Substitutions in a minibinder against an FCD domain-containing protein

The binder covers a mostly helical surface of an FCD domain-containing protein from Streptomycetaceae, where leucine, methionine and valine side chains lie among charged groups. All structures and binding effects described here come from computed models of the complex, and none is measured.

Target sequence: MRATLESAAAKLAAERRTEKDLKQLDALLLRREEAWESGEAESFVTADATFHLAVVGASHNEVMTAMYADLGELLRDALRADVGAELTPGAHMDHTRLVDAIRTGDTEAAAREAASYPFQCRPGRPGIGIG

Starting binder, 84 residues: MNEELLAIFMSMSDEEKARRLEKRFDAAQEVLDRSDDGGSKIAKDDVLLVLDMFLEVVKVVAEHNGDFDGLEDKFQSLRDKLKN

Folding the sequences together gives this model.
């Protein structure tokens, strides 16, 4: 099993999320989709990062939340470099399964879904730059 | 192993690696200090989760630079203390 930074947070989120957290995650999924439809890579990177920060927030783990607050800009910068100036269909990974797992309290599904995302935007992607 | 976290740290200078890892250790210690009685089970479990992530990172960093052996020892000792 491959653990990602977010899979542990997602597991806790499935256990600890509130109704307010679920409303926030639903809203941020919509914002992420709107950013994808805009075709603007920076908008998508920002919306995607905001969604994943909200998953960490739903874990209600103060230590993990502080870690993401400190490192969040570096994580966004790395994603920005990977996504580049053009969004490919591979970058559009649907995250509704992750939110559904969190909603239903399915900790193993939440961890599995969170672990699948970091590598689907990367394979075969050429160097990234916005000129 | 969290490959994203590792990749981020390996892109930093050694000075920045040390500063950020120490900051994470101090933040974990602060949460424990704020918990009455030296930390509730939930607070200890929450800290352990993050310590395990960073211990994996600091072990790799220390394999590449022995100056980090002391920091690795700090993370390992706190983790072992919480497991007891």
């Amino acid at each position: 099993m491959r653990a990602t930074l977010e899979s542990a947070a997602a597991k806790l989120a499935a256990e600890r999320r509130t109704e307010k957290d679920l409303k926030q995650l639903d809203a941020l999924l919509l914002r992420r989709e709107e950013a994808w439809e805009s075709g603007e890579a920076e908008s998508f990177v920002t919306a995607d990062a905001t969604f994943h920060l909200a998953v960490v927030g739903a874990s209600h783990n103060e230590v993990m939340t502080a870690m993401y607050a400190d490192l969040g800009e570096l994580l966004r910068d790395a994603l920005r470099a990977d996504v580049g100036a053009e969004l490919t269909p591979g970058a559009h990974m649907d995250h509704t399964r992750l939110v559904d797992a969190i909603r239903t309290g399915d900790t193993e599904a939440a961890a599995r879904e969170a672990a699948s995302y970091p590598f689907q935007c990367r394979p075969g992607r050429p160097g990234i730059g916005i000129g | 192993m969290n490959e994203e976290l590792l990749a981020i740290f390996m892109s930093m200078s050694d000075e920045e690696k040390a500063r950020r890892l120490e900051k994470r250790f101090d933040a974990a210690q602060e949460v424990l200090d704020r918990s009455d009685d030296g930390g509730s089970k939930i607070a200890k479990d929450d800290v352990l989760l993050v310590l395990d992530m960073f211990l994996e990172v600091v072990k790799v960093v220390a394999e590449h630079n022995g100056d980090f052996d002391g920091l690795e020892d700090k993370f390992q000792s706190l983790r072992d203390k919480l497991k007891n």

Initially, the binder's first helix lies against target Leu5, Leu74 and Leu75, its second runs along target Glu62, Val63, Met67 and Asp70, and its third reaches target Leu12, Arg16, Asn61 and Met64. Substitutions always refer to the binder. Each mutant is made from, and compared with, the baseline, meaning the best design so far.

1. K23H with R24Y, both in helix 2, is expected to enhance affinity. Both original residues form salt bridges with target Asp70. His23 simply rests against it, while Tyr24 hydrogen-bonds to it, keeps the contact with target Met67 and also reaches target Leu71. An aromatic ring bearing a hydroxyl plausibly suits this boundary between greasy and acidic surface. The pair is carried forward.

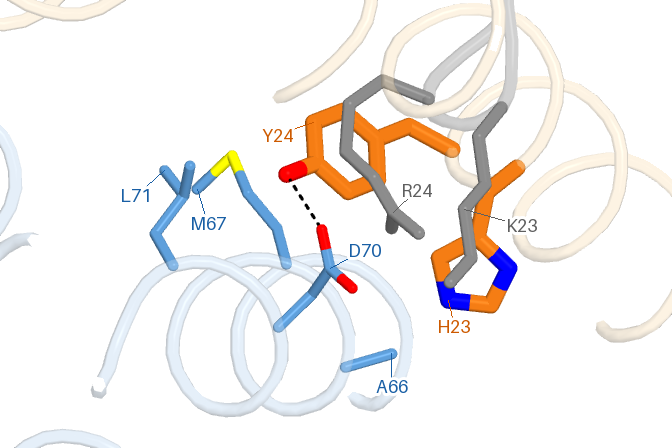
R24Y and K23H near target Met67, Asp70 and Leu71, with old side chains gray, new ones orange and target residues blue. Here and below, any dashes link polar atoms that lie close in one sampled model; the discussion ignores those that don't recur across predictions.

2. Combining N2L, Y24G and A28G ranks far lower, and the complex cannot be modelled reliably. In the baseline, binder Asn2 hydrogen-bonds to the backbone of target Thr4, and binder Ala28 meets target Val63. Leucine's side chain cannot make that bond, and the glycines remove the tyrosine ring and Ala28's methyl group, probably loosening helix 2 as well.

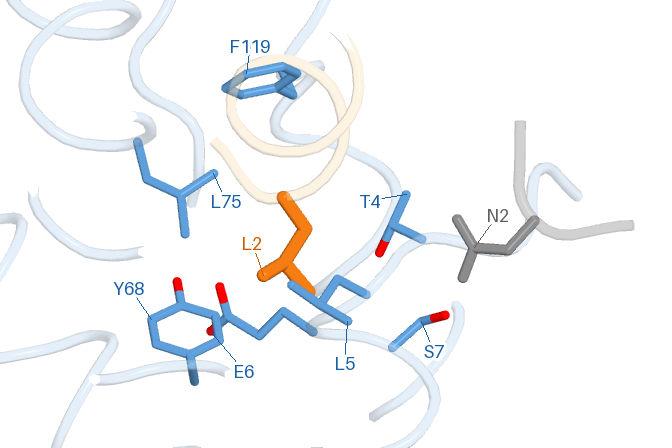
N2L near target Thr4 and Leu5, with the mutant laid onto the baseline pose.

3. H23K plus L78I is predicted to diminish binding sharply. Binder Lys23 regains its salt bridge to target Asp70, and position 78, in helix 4, has no stable target contact with either side chain. The contacts do not explain the loss, and either substitution could be responsible.

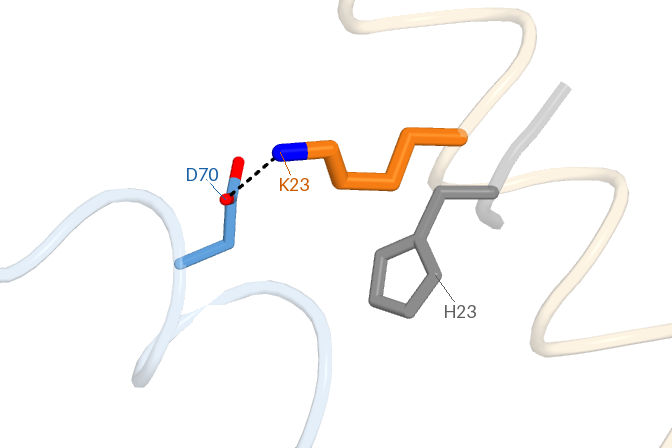
H23K beside target Asp70.

4. The mutant carrying I8L, A27N and F54L is superior by the score. Binder Ile8 only grazes target Leu71, Leu74 and Leu75, whereas Leu8 settles against Leu71 and Leu75. Binder Asn27 remains peripheral, and Leu54 retains phenylalanine's contact with target Met67. Leucine, branching farther from the backbone than isoleucine, may fit this hydrophobic patch better, although its contribution is not isolated. All three substitutions enter the baseline.

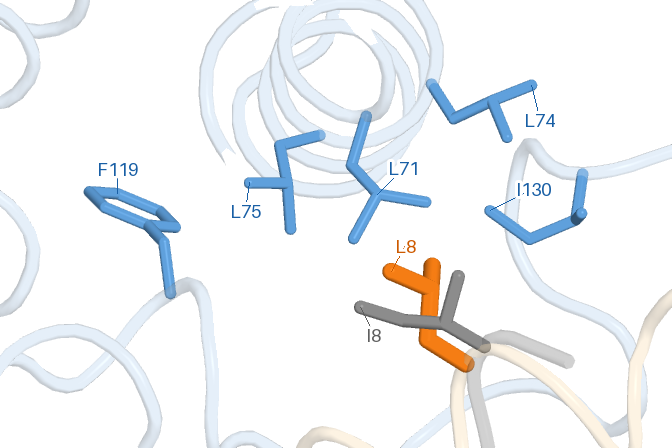
I8L among target Leu71, Leu74 and Leu75.

5. With M1S, L51A and G66P, predicted binding is essentially unchanged. Binder residue 1 only brushes target Ala3 as methionine or serine, and positions 51 and 66 make no lasting target contact, which probably accounts for the tolerance. The baseline is kept.

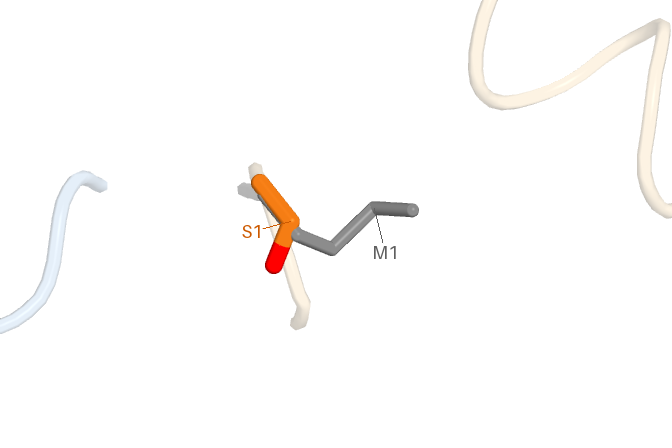
M1S, with no target residue near enough to be drawn.

6. E16D together with S40D ranks level with the baseline and is not adopted. Neither binder position, one in helix 2 and one in a loop, engages the target consistently before or after, so the new carboxylates presumably face solvent.

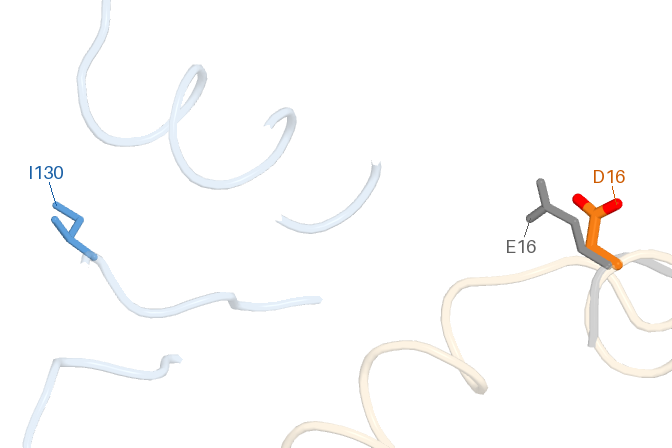
E16D near target Ile130.

7. D46K and V50I, in helix 3, are expected to reduce affinity greatly. Binder Asp46 pairs with target Arg16 and makes a backbone hydrogen bond to target Asn61. Lys46 loses both and pairs with target Glu62, while Ile50 keeps valine's partners. The pose shifts, and binder Leu8 leaves target Leu71. Reversing the charge opposite an arginine is the likelier cause.

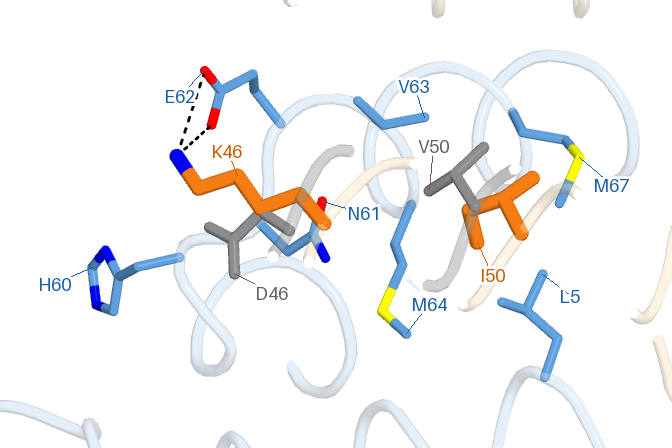
V50I and D46K near target Asn61, Glu62, Val63, Met64 and Met67.

8. A much lower rank follows N2E, E16F and N27I. Binder Glu2 meets target Ala3 in place of the hydrogen bond to target Thr4, and binder Arg20 loses its bond to the backbone of target Asp70. Phe16 skims target Leu74 and Ile27 lies against target Val63 and Ala66, but this added hydrophobic contact apparently does not compensate.

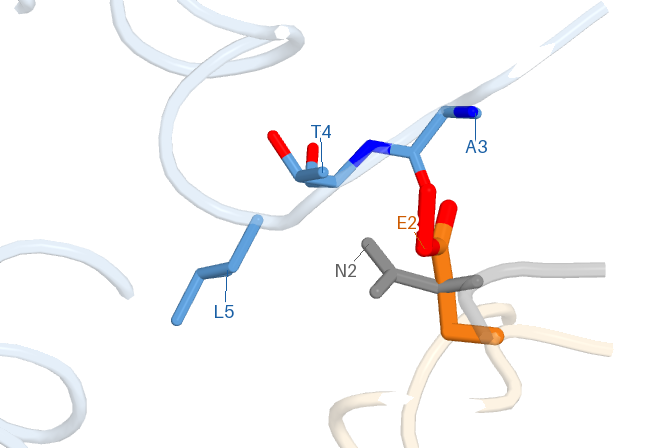
N2E beside target Ala3, Thr4 and Leu5.

9. L8M with D46Y is far inferior by the score, and the binder docks differently. Tyr46 gives up target Arg16 and Asn61 for target Leu5, Ala8, Met64 and Met67, hydrogen-bonding to the Leu5 backbone. Binder Met8 moves to target Leu74 and Ala78. Losing the charged anchor may free the binder to adopt this less favorable arrangement.

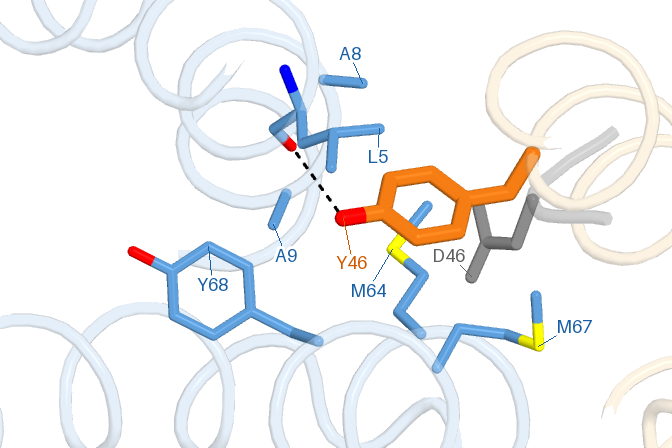
D46Y near target Leu5, Ala8, Met64 and Met67, with the baseline binder laid onto the new pose.

10. The pairing of N2S and L8H is predicted to diminish binding. Binder Ser2 lacks the bond to target Thr4, and His8 leaves target Leu71 and Leu75 for Ala78. The displaced pose gains a salt bridge from binder Glu3 to target Arg122, but a polar imidazole is probably a poor match for the leucine patch.

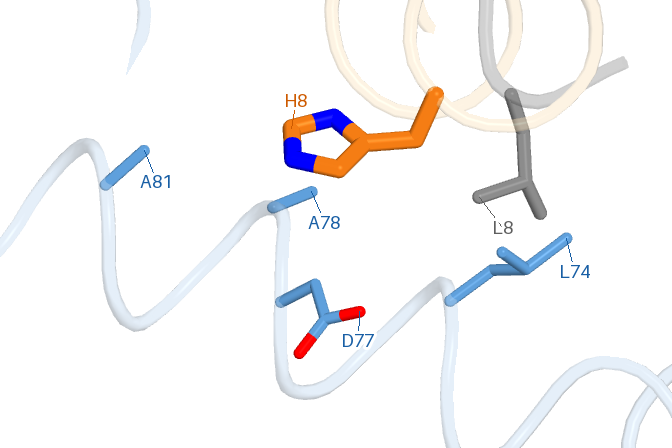
L8H near target Leu74 and Ala78, with the baseline binder laid onto the new pose.

11. R34N, L49S and L54M together rank lower. Binder Asn34 cannot replace arginine's salt bridge to target Glu62. Ser49 hydrogen-bonds to target Asn61 but abandons leucine's contacts with target Leu12 and Met64, while Met54 still meets target Met67. The new bond seems a poor exchange for an ion pair and hydrophobic packing.

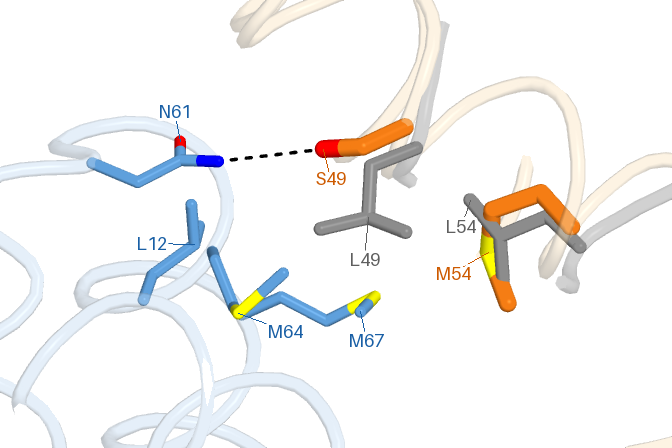
L49S and L54M near target Leu12, Asn61, Met64 and Met67.

12. Affinity is expected to fall with E4K, L5M and N27L. Binder Lys4 leaves target Thr4 and pairs with target Asp82, Met5 lies against target Leu71 and Leu75, and Leu27 stays marginal. As the pose shifts, binder Asn2 loses target Thr4 and binder Leu8 loses target Leu71, suggesting that the new contacts displace more useful ones.

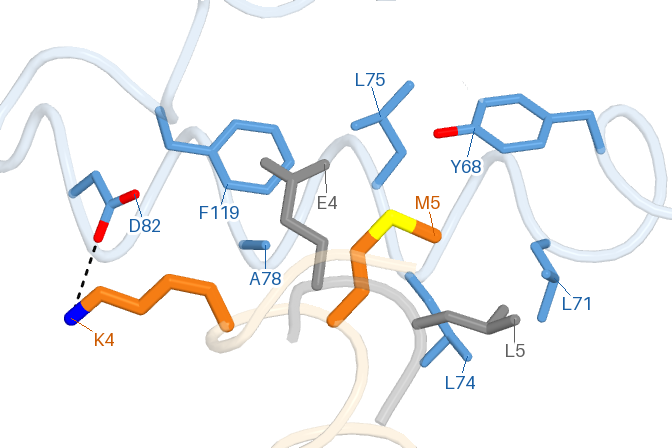
E4K and L5M near target Leu71, Leu75 and Asp82, with the baseline binder laid onto the new pose.

13. The combination of R20Y, D46E and M53W ranks far below the baseline. Binder Tyr20 stays against target Asp70 and Leu74 but forfeits arginine's salt bridge and backbone hydrogen bond to Asp70. Glu46 preserves aspartate's interactions, and Trp53 adds target Met67. The pose moves and binder Tyr24 also loses its bond to Asp70, so the two new rings are the likelier cause.

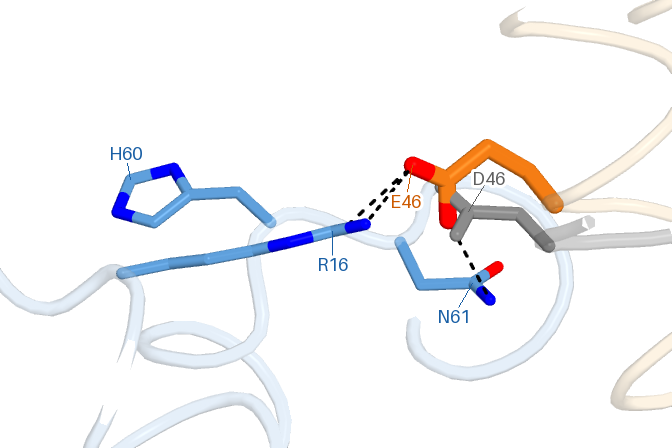
D46E beside target Arg16, His60 and Asn61.

14. R20L with D46N is inferior by the score. Binder Leu20 loses target Asp70 and Leu74 and only grazes target Leu71. Asn46 keeps the backbone bond to target Asn61, but its link to target Arg16 becomes a hydrogen bond. With two salt bridges gone and no reported change of pose, charge pairing appears to matter at one or both sites.

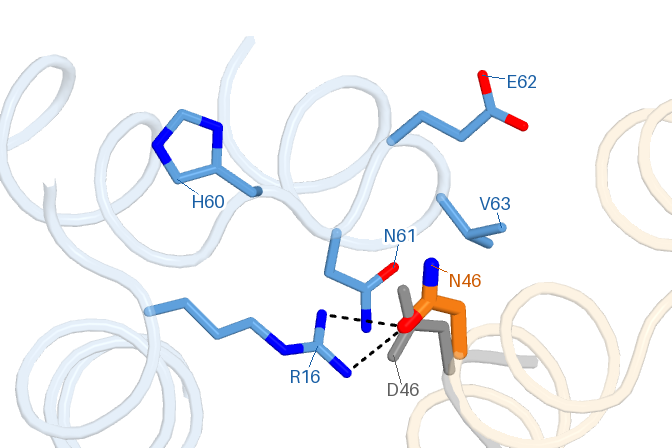
D46N near target Arg16 and Asn61.

15. A large predicted drop in binding accompanies N2T, L5H and R20M. Binder Thr2 makes only glancing contacts, and Met20 retains target Leu74 without engaging target Asp70. His5 meets target Tyr68, Leu71 and Leu75 in a shifted pose where binder Leu8 leaves target Leu71 and binder Tyr24 loses its hydrogen bond. Weakened anchoring at both Thr4 and Asp70 of the target could explain the drop.

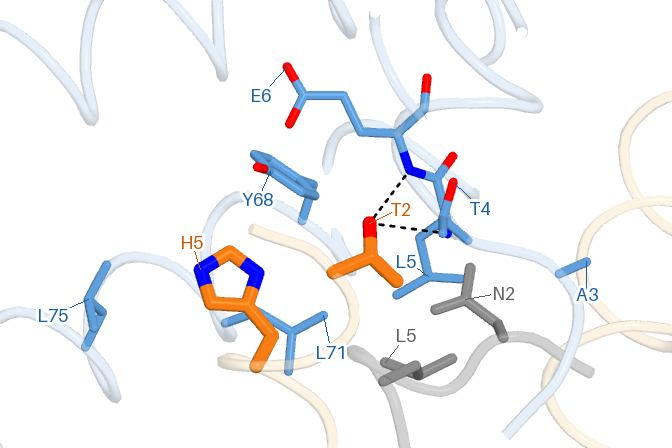
N2T and L5H near target Thr4, Tyr68, Leu71 and Leu75, with the baseline binder laid onto the new pose.

16. V31I, I42V and M53Q are jointly expected to reduce affinity. Binder Ile31 keeps target Glu62 and Val63, and Val42 remains at the fringe of target Arg16. Gln53, however, loses methionine's contact with target Leu5, and binder Asn2 loses its bond to target Thr4. A polar amide probably suits that leucine less well.

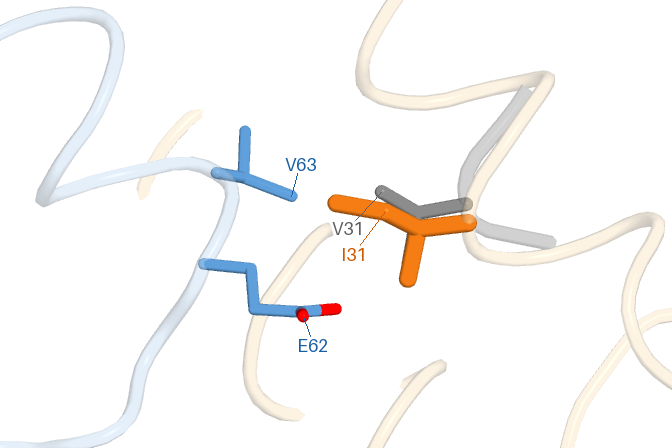
V31I beside target Glu62 and Val63.

17. The E16L and L49N mutant ranks lower. Binder position 16 still has no stable target contact. Asn49 only brushes target Leu12 and Met64, against which leucine sits firmly, and binder Leu8 loses target Leu71. As with serine in mutant 11, a polar residue at 49 seems unsuited to this hydrophobic site.

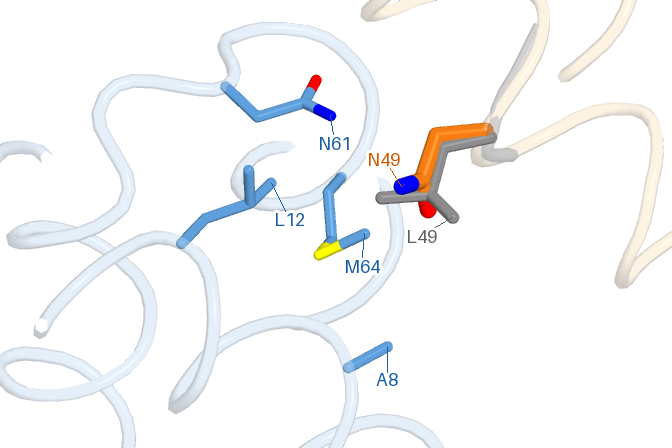
L49N near target Ala8, Leu12, Asn61 and Met64.

18. M1Y, E4L and M53N are predicted to diminish binding severely. Binder Tyr1 gains a backbone hydrogen bond to target Thr4 while binder Asn2 loses its own. Leu4 moves to target Leu75 and Ile128, and binder Leu8 leaves target Leu71. Asn53 still touches target Leu5, so the shifted pose and rearranged N-terminus may matter more.

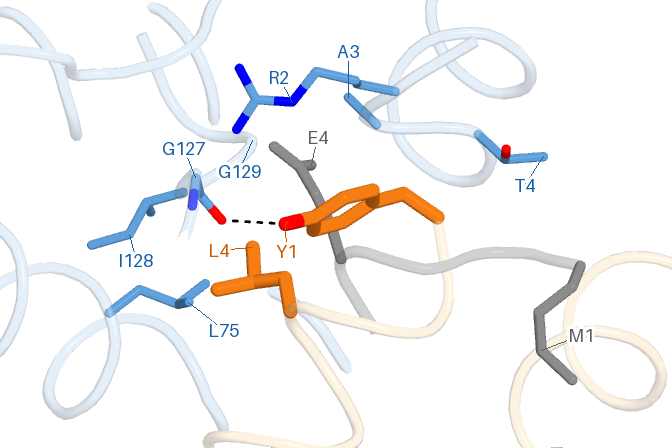
E4L and M1Y near target Thr4, Leu75 and Ile128.

19. M12L combined with R34N is inferior by the score. In the loop after helix 1, binder Leu12 keeps methionine's contact with target Leu74, but Asn34 again loses target Glu62. The pose shifts, separating binder Asn2 and Glu4 from target Thr4 and binder Leu8 from target Leu71. The missing salt bridge may contribute, although R34N is never tested alone.

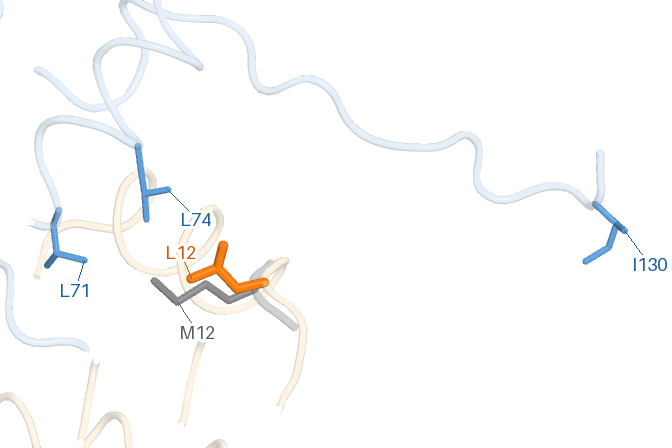
M12L near target Leu71, Leu74 and Ile130.

The best design overall is mutant 4, which carries I8L, K23H, R24Y, A27N and F54L. It ranks far higher than the starting binder, and its interface is predicted with confidence.

Final binder: MNEELLALFMSMSDEEKARRLEHYFDNAQEVLDRSDDGGSKIAKDDVLLVLDMLLEVVKVVAEHNGDFDGLEDKFQSLRDKLKN

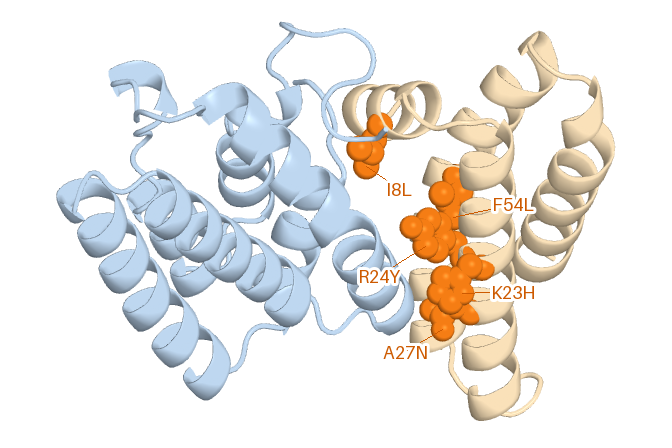
The final complex, with the target pale blue, the binder pale orange and side chains that differ from the start shown as orange spheres.

Because every mutant combines substitutions, preferences at single positions remain inferences. The predictions favor a hydrophobic center, with binder Leu8 against target Leu71 and Leu75, Met12 against target Leu74, Leu49 against target Leu12 and Met64, and Met53 against target Leu5. Binder Val31, Val50 and Leu54 cover the stretch from target Val63 to Met67, and binder Tyr24 links target Met67 and Leu71 to a hydrogen bond with Asp70.

Around this center, the models favor complementary polar groups: arginine at binder position 20 for target Asp70, arginine at 34 for target Glu62, aspartate at 46 for target Arg16, and asparagine at 2 for the target Thr4 backbone. At 23, histidine is favored over lysine, though only alongside other changes. Binder positions 1, 16, 40, 51 and 66 tolerate the modest changes of mutants 5 and 6.

The predictions argue against polar side chains at binder positions 8, 49 and 53, against removing the charges at 20, 34 and 46, and against glycines in place of Tyr24 and Ala28. They also disfavor new contacts gained by displacing the binder, since every mutant with an altered pose ranks lower, typically with binder position 8 drawn away from target Leu71.